Biochemist: The target is a cyclodeaminase/cyclohydrolase domain-containing protein from a Marinimicrobia bacterium. Its sequence, possibly a single domain, is: MMELSLQLVNEGNPNSVSDVGVAGEVGMAAIRGACLNILINLPEVESDDRFVKDMNTKMDALIPKAEKLQKQILKETINKINS

The starting design is a 94-residue minibinder: SNLSPEEQAKEKKREAREALPIQIELIEIVTTFREKGQSLEQLAKDLKPLAKRAIAIADEEDPERSELIEAVKEGNPLVLIEKILALTAQILAN

The predicted pose of the binder on its target:
């Protein structure tokens, strides 16, 4: 499945449904990686800094969005398997 | 390096202050793309300025920097996502 999807991206229209689907899956992996990098590195920055407070506020808003998207992608994947 | 340990710690904090917002914006751009069903063209449009920010803060000799420059020229949003994350993660690992 991954290899076939990559083939379609390389040969097809960048706006095709399969290209969007592959970009969605690659995007979720990047979101998880970025979230982990932020969580690991943010405590190494000054704790009372306005920057740290702003970053934490943004992460608090983003993590629930990422979790919702992950559930949507899982649901879509399960529906695909069952169809 | 001629920096004291205190100055080295401040330089590392400066790098984190520049790279962490880029990773947050990467998350924001990708979540918006997915939530709103945006086109790959719009995704690439949103990612290019972010990539340029990562390029601007990276070590000029970093091979990941050169790869991201090439990805901006190509405009492939999949490559842009991967290379923005890779370069910013390397900056944070320093």
């Amino acid at each position: 499945m991954m290899e076939l999807s990559l083939q379609l991206v390389n040969e097809g229209n960048p706006n095709s449904v399969s290209d969007v689907g592959v970009a969605g899956e690659v995007g979720m992996a990047a979101i998880r990686g970025a979230c982990l990098n932020i969580l690991i590195n943010l405590p190494e920055v000054e704790s009372d800094d306005r920057f740290v407070k702003d970053m934490n506020t943004k992460m608090d808003a983003l993590i629930p969005k990422a979790e919702k998207l992950q559930k949507q992608i899982l649901k879509e994947t399960i529906n695909k398997i069952n169809s | 390096s001629n920096l004291s340990p205190e100055e080295q710690a401040k330089e590392k904090k400066r790098e984190a202050r520049e790279a962490l917002p880029i990773q947050i914006e990467l998350i924001e751009i990708v979540t918006t793309f997915r939530e709103k069903g945006q086109s790959l063209e719009q995704l690439a449009k949103d990612l290019k300025p972010l990539a340029k920010r990562a390029i601007a803060i990276a070590d000029e000799e970093d091979p990941e920097r050169s790869e991201l420059i090439e990805a901006v020229k190509e405009g492939n949003p999949l490559v842009l996502i991967e290379k923005i994350l890779a370069l910013t993660a390397q900056i944070l690992a320093n």

Where do they meet?

Structural biologist: Binder helices 1 and 4 lie against a mostly helical surface. There the target offers small residues such as A23, G27, A30 and A34, larger hydrophobic ones such as I31, I38, L42, F51, L62 and L69, and the polar N37 and N41. All structures and binding outcomes here are computed, with no experiment behind them.

Biochemist: Binder L92, on helix 4, rests against target N41. Is binding diminished in the L92->M mutant?

Structural biologist: Yes, predicted binding is diminished. No reliable pose emerges, so contacts cannot explain why. Methionine is more flexible than leucine and may cost more to hold in place.

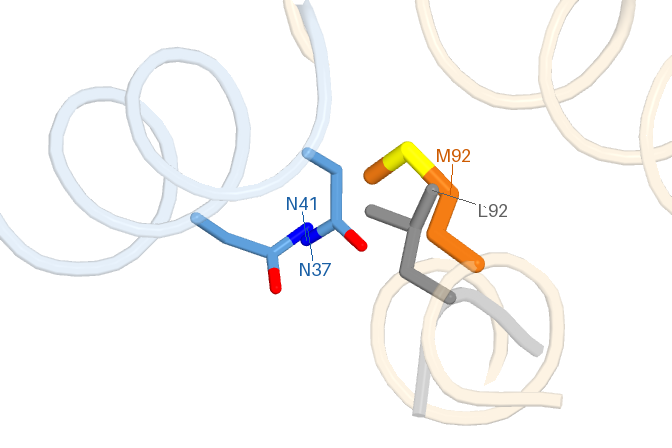
L92->M beside target N37 and N41, with the old side chain gray, the new one orange and target residues blue. Each close-up shows one of several predicted models, with close polar atoms joined by dashes; the text follows the consensus of the predictions, so the two can differ.

Biochemist: On helix 1, binder L20 touches target I38, L42 and F51. Does L20->H retain less affinity than the running best, still the starting design?

Structural biologist: Yes, it is predicted to retain less. The placement of the binder is uncertain, but a polar imidazole ring plausibly suits that oily patch poorly.

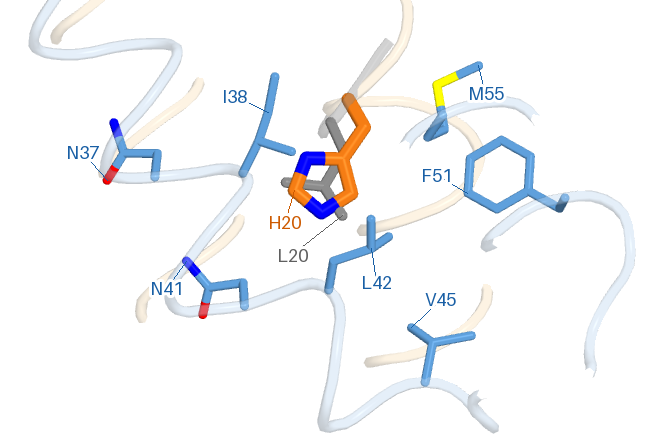
L20->H among target I38, L42, F51 and M55.

Biochemist: Binder R17 forms a salt bridge with target D49 and leans on F51, while binder L85 covers target A30, G33 and A34. How would R17->F + L85->I change the interaction?

Structural biologist: It would be expected to weaken it. There is no dependable structure to inspect. Losing the charge pair could hurt, as could branching close to the backbone against that flat surface, and the effects cannot be separated.

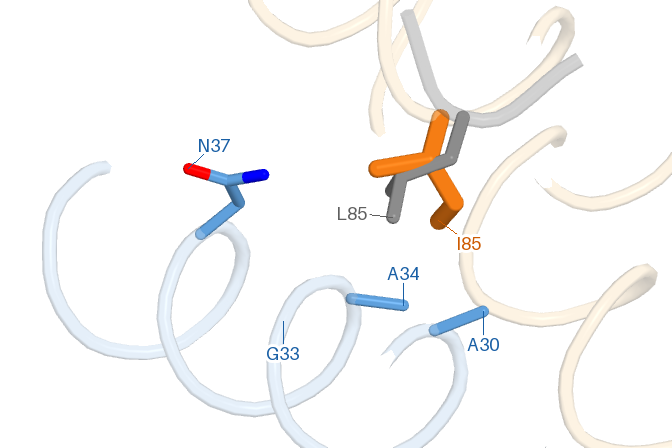
L85->I opposite target A30, G33, A34 and N37.

Biochemist: Binder Q23 lies against target N37 and I38. Is Q23->L bad news for binding?

Structural biologist: No, the prediction is good news, and this mutant becomes the running best. Leucine keeps those neighbors and adds target A34. A nonpolar side chain probably matches the alanine and isoleucine better than an amide does.

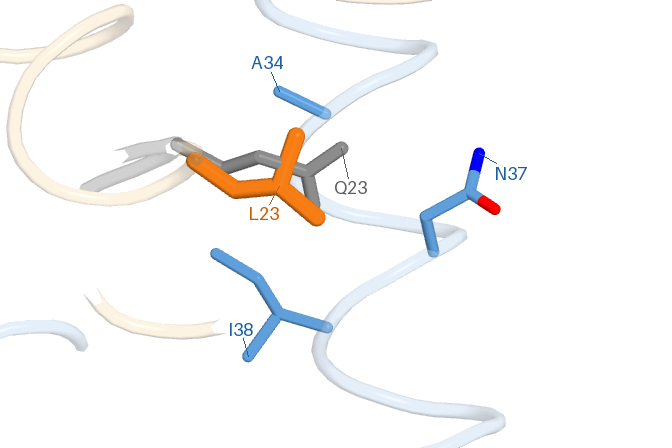
Q23->L next to target A34, N37 and I38.

Biochemist: Binder R34 contacts target G24, L69 and I73, and binder A89 just grazes target N37. Suppose R34->L + A89->N is introduced. What happens to binding?

Structural biologist: Predicted binding increases greatly, and both substitutions join Q23->L in the running best. Binder L34 nestles against target A66, L69 and I73, while binder N89 hydrogen-bonds to target N37. Leucine may spare a hydrophobic patch from accommodating a charge, and asparagine supplies a polar partner, but neither can take the credit alone.

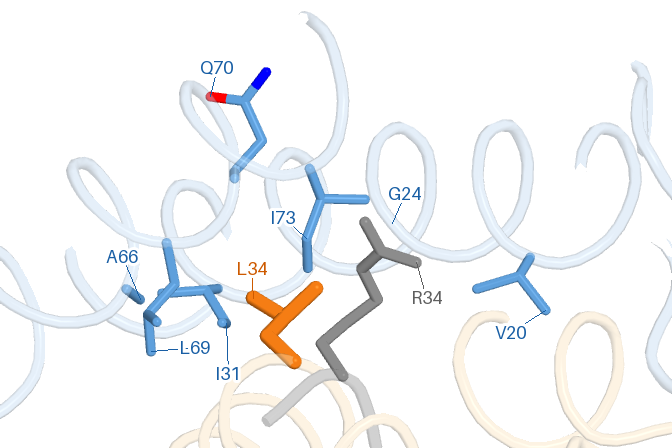
R34->L amid target G24, A66, L69 and I73.

Biochemist: Binder L23 now sits on target A34, N37 and I38. If L23->V were the only difference from the running best, would binding remain the same?

Structural biologist: No, it is predicted to decrease sharply, leaving no trustworthy pose. Hydrophobicity alone seems insufficient here: valine is shorter than leucine and less comfortable in a helix.

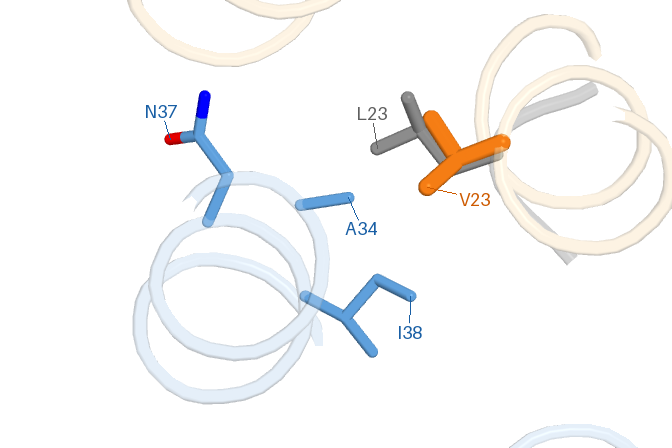
L23->V facing target A34, N37 and I38.

Biochemist: Binder E35 lies along target K65 and L69, forming a salt bridge with the lysine. Binder L40, on helix 2, only brushes the target around P14 and D19. Is binding diminished with E35->Q + L40->R?

Structural biologist: Yes, in the prediction it is. Binder Q35 keeps target L69 but loses K65, while binder R40 gains a salt bridge to target D19 and a hydrogen bond to its backbone. The binder also shifts position. The new charge pair apparently fails to make up for the lost one or for the movement.

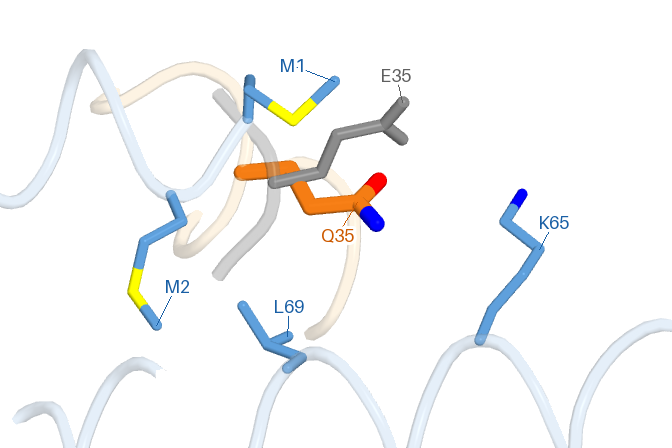
E35->Q near target K65 and L69.

Biochemist: Binder I27 is surrounded by target I31, A34, L62 and I63. Does I27->S retain less affinity than the running best?

Structural biologist: Yes, its computed affinity is far lower. Serine still meets target I31 and L62 but loses A34 and I63. A small hydroxyl side chain probably leaves this central hydrophobic space underfilled.

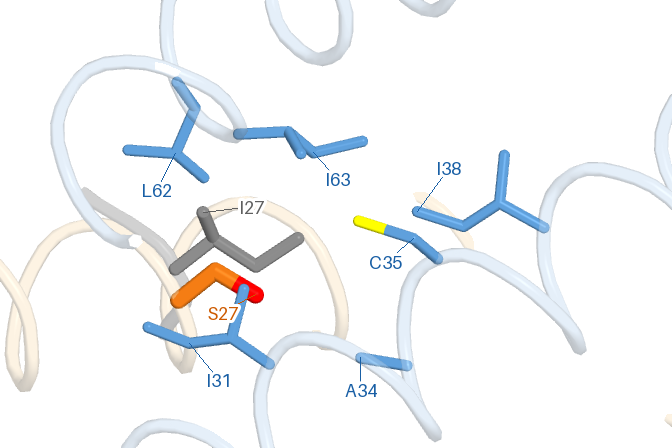
I27->S among target I31, A34, L62 and I63.

Biochemist: Binder T31 touches target L62, K65 and A66. How would T31->W change the interaction?

Structural biologist: It would greatly weaken the modelled interaction. Tryptophan has the same partners, but nearby binder I27, E28 and E35 lose their packing against target I63, L62 and K65, respectively. The bulky ring may prop the helices apart.

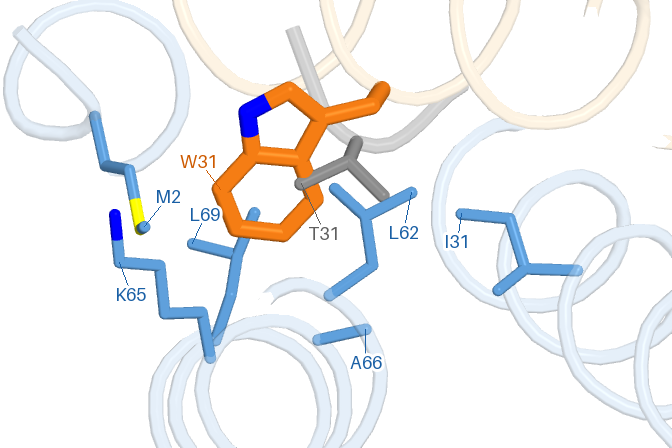
T31->W against target L62, K65, A66 and L69.

Biochemist: Binder E28 rests on target L62, and binder K83 has no lasting contact with the target. Is E28->Q + K83->S bad news?

Structural biologist: Neither good nor bad: predicted binding is about the same, and the running best stands. Glutamine still rests on target L62, which suggests that this contact does not depend on charge.

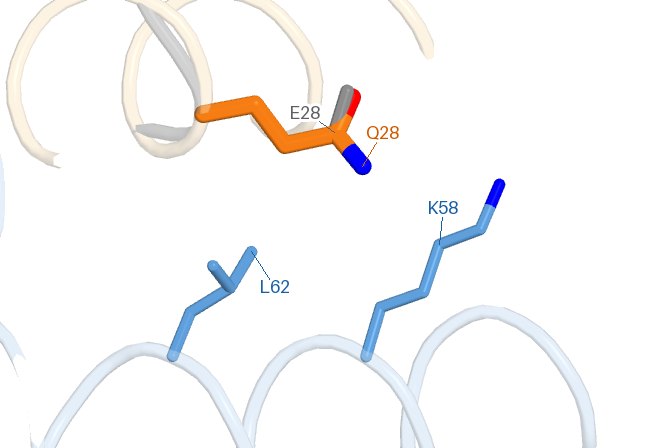
E28->Q beside target K58 and L62.

Biochemist: Binder A16 skims target E44 and V45, and binder R17 now lies on target V45 and F51. What happens to binding on introducing A16->W + R17->H?

Structural biologist: Computed binding decreases steeply. Tryptophan presses on target E44 and V45, and histidine keeps target F51 while hydrogen-bonding to D48. Binder K12 loses target E44. These contacts do not readily explain so large a drop, and either substitution could be responsible.

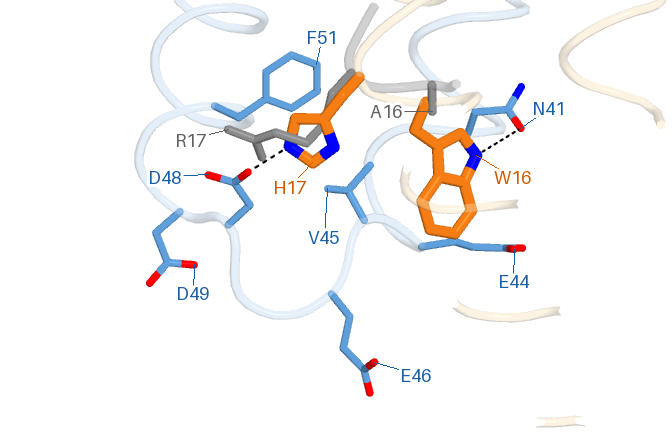
A16->W + R17->H near target E44, V45, D48 and F51.

Biochemist: Binder N89 hydrogen-bonds to target N37. With N89->E as the only difference, would binding remain the same?

Structural biologist: Yes, it is expected to remain about the same, so asparagine stays. Glutamate touches target N37 without the hydrogen bond. That bond therefore looks dispensable, hinting, without proof, that R34->L supplies much of the earlier gain.

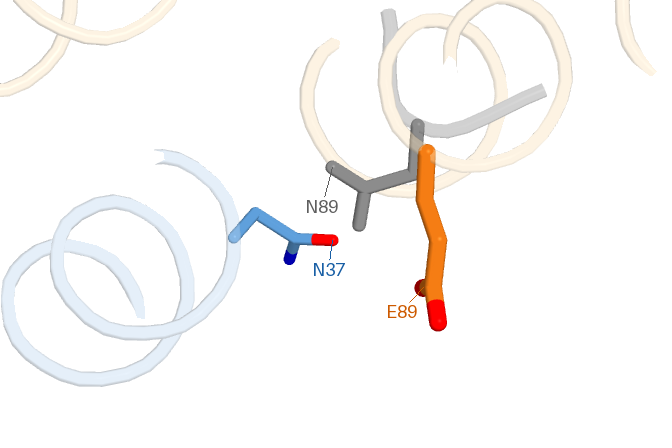
N89->E next to target N37.

Biochemist: Binder L34 contacts target A66, L69 and I73, and binder L92 contacts target N41. Is binding diminished in the L34->I + L92->F mutant?

Structural biologist: Yes, heavily, according to the prediction. Phenylalanine keeps target N41, but isoleucine trades the leucine's partners for target G27 and M28. Leaving that hydrophobic patch is a plausible cause, though the larger ring at binder position 92 may contribute.

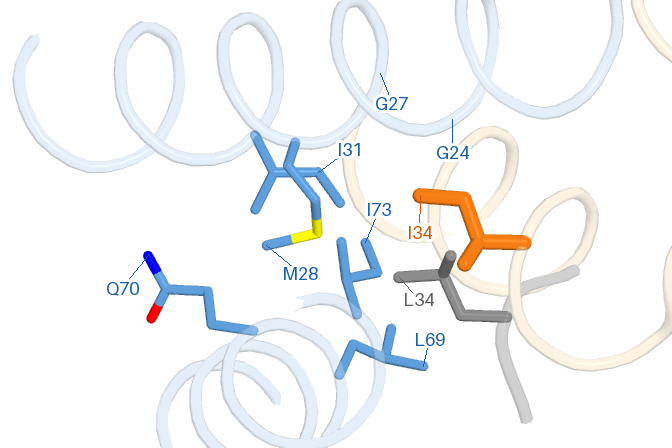
L34->I with target G27, M28, L69 and I73.

Biochemist: Binder A16 is in marginal contact with target E44 and V45, while binder E35 pairs with target K65 and touches L69. Does A16->G + E35->A retain less affinity?

Structural biologist: Yes, less is predicted. Alanine hardly reaches target K65 and L69, the salt bridge is gone, and glycine only grazes target V45. Both mutants that remove this bridge fare worse, but each carries another substitution, and here glycine may also loosen the helix.

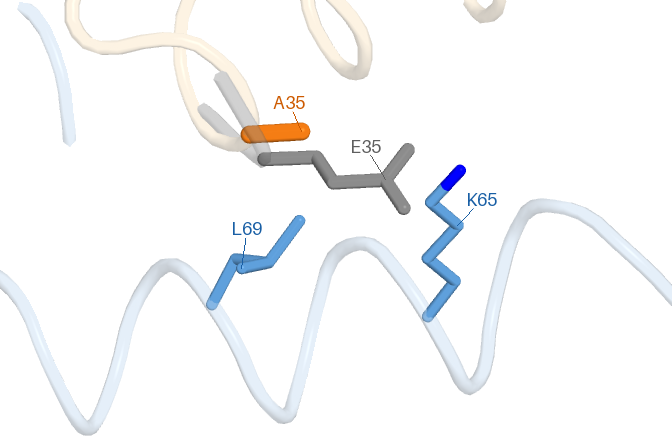
E35->A opposite target K65 and L69.

Biochemist: In the running best, binder L20 meets target I38, N41, L42 and F51. How would L20->A change the interaction?

Structural biologist: It would be expected to weaken it severely. Alanine touches target L42 and M55 but gives up the rest, and binder L23 loses target N37. A methyl group is probably too small for this pocket. Together with the histidine result, that suggests a need for both bulk and nonpolar character.

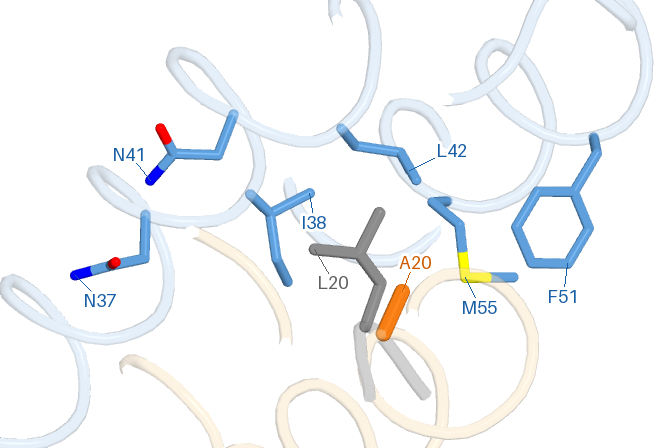
L20->A amid target I38, N41, L42, F51 and M55.

Biochemist: Binder P21 leans on target F51, while binder L43, on helix 2, makes no consistent target contact. Is P21->L + L43->F bad news for binding?

Structural biologist: No, it is good news for predicted binding, and both substitutions enter the running best. Leucine still touches target F51, while binder A16 and L20 settle onto target V45 and binder R17 gains a salt bridge with target E46. Replacing proline may make helix 1 more regular, though phenylalanine could instead help the binder's own packing.

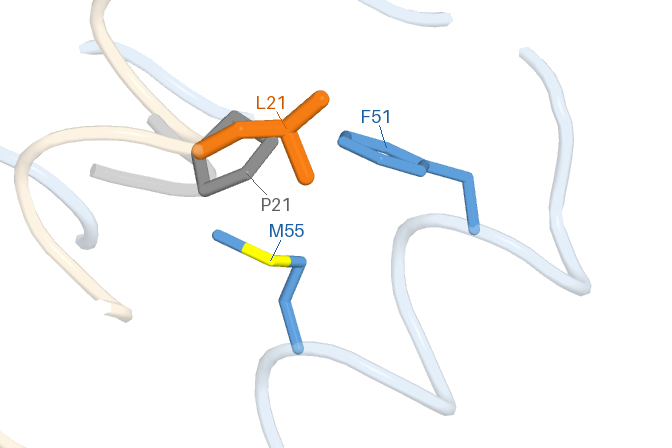
P21->L beside target F51 and M55.

Biochemist: Binder L20 now touches target I38, L42 and V45, and binder E82 has no stable partner on the target. Suppose L20->I + E82->I goes in. What happens to binding?

Structural biologist: Predicted binding stays put, so neither is carried forward. Binder I20 keeps those partners and adds target N41, F51 and M55, while binder I82 stays out of the interface. A wider set of neighbors need not mean a better fit.

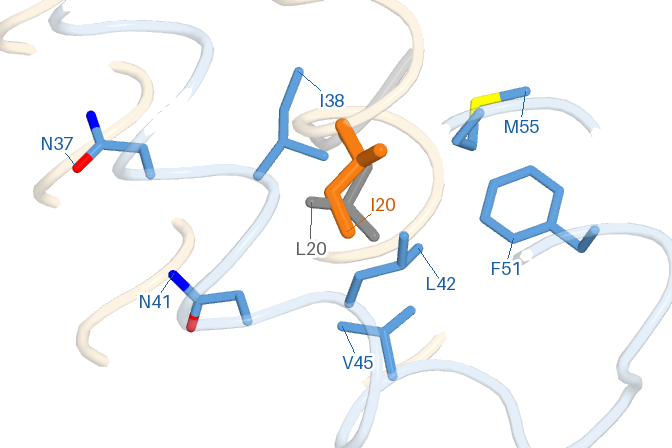
L20->I among target I38, N41, L42, V45, F51 and M55.

Biochemist: If L20->I were the only difference, at that same patch of target I38, L42 and V45, would binding remain the same?

Structural biologist: Yes, it is modelled as about the same, and leucine stays. Isoleucine holds the patch and also reaches target F51 and M55. The pocket seems to accept either aliphatic shape, and E82->I appears to make little difference.

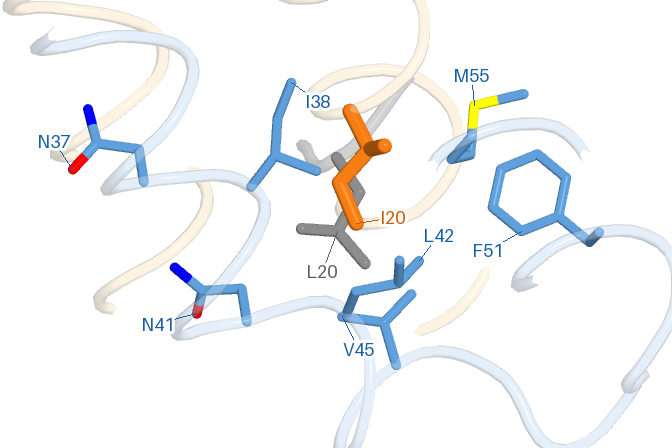
L20->I with target I38, L42, V45, F51 and M55.

Biochemist: With binder L20 on target I38, L42 and V45, and binder L85 over target A30, G33 and A34, is binding diminished by L20->Y + L85->V?

Structural biologist: Yes, predicted binding is greatly diminished. Tyrosine contacts target I38, L42 and F51, but valine scarcely reaches target A30. The binder moves, and its T31 and L92 lose target L62 and N41, respectively. Tyrosine may be too large for its pocket, valine too short for its surface, or both.

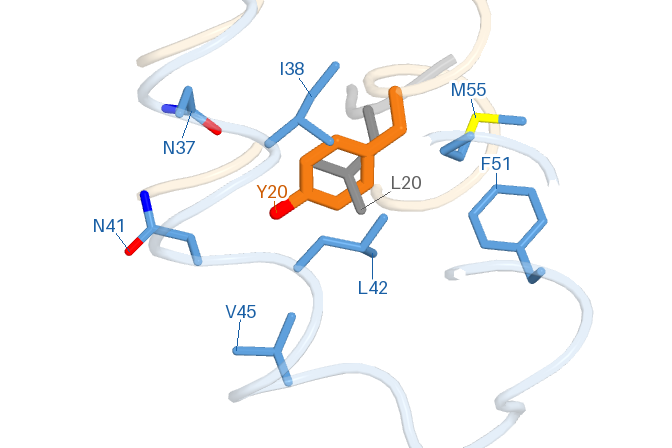
L20->Y facing target I38, L42, V45 and F51.

Biochemist: Which design is best overall?

Structural biologist: The one carrying P21->L + Q23->L + R34->L + L43->F + A89->N. It has a confidently modelled interface and is predicted to bind far better than the start. Its sequence is: SNLSPEEQAKEKKREAREALLILIELIEIVTTFLEKGQSLEQFAKDLKPLAKRAIAIADEEDPERSELIEAVKEGNPLVLIEKILALTNQILAN

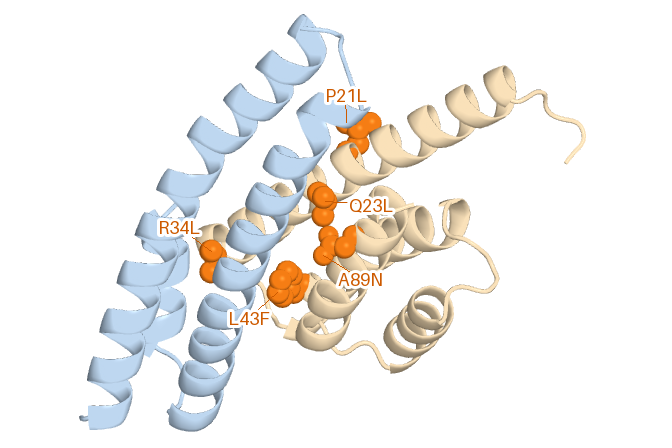
The final complex, with the target pale blue, the binder pale orange and side chains that differ from the start as orange spheres.

Biochemist: What does this target want from a binder?

Structural biologist: The predictions favor an aliphatic stripe along binder helix 1. That means leucine or isoleucine at 20 for target I38, L42 and V45, leucine at 23 for target A34, N37 and I38, and isoleucine at 27 for target I31 and L62. Binder position 31 does much better with compact threonine than with tryptophan.

With less certainty, because the evidence comes from paired substitutions, they favor binder L34 against target L69 and I73, leucine over proline at 21, and binder R17 and E35 opposite target E46 and K65. On helix 4, binder L85 covers the small target residues A30, G33 and A34, binder L92 meets target N41, and either asparagine or glutamate serves at 89.

The things to avoid are shrinking the central hydrophobic side chains, making them polar, and assuming that similar residues are interchangeable everywhere. Large aromatic rings at the interface also deserve caution, since every mutant that adds one there is predicted to bind worse.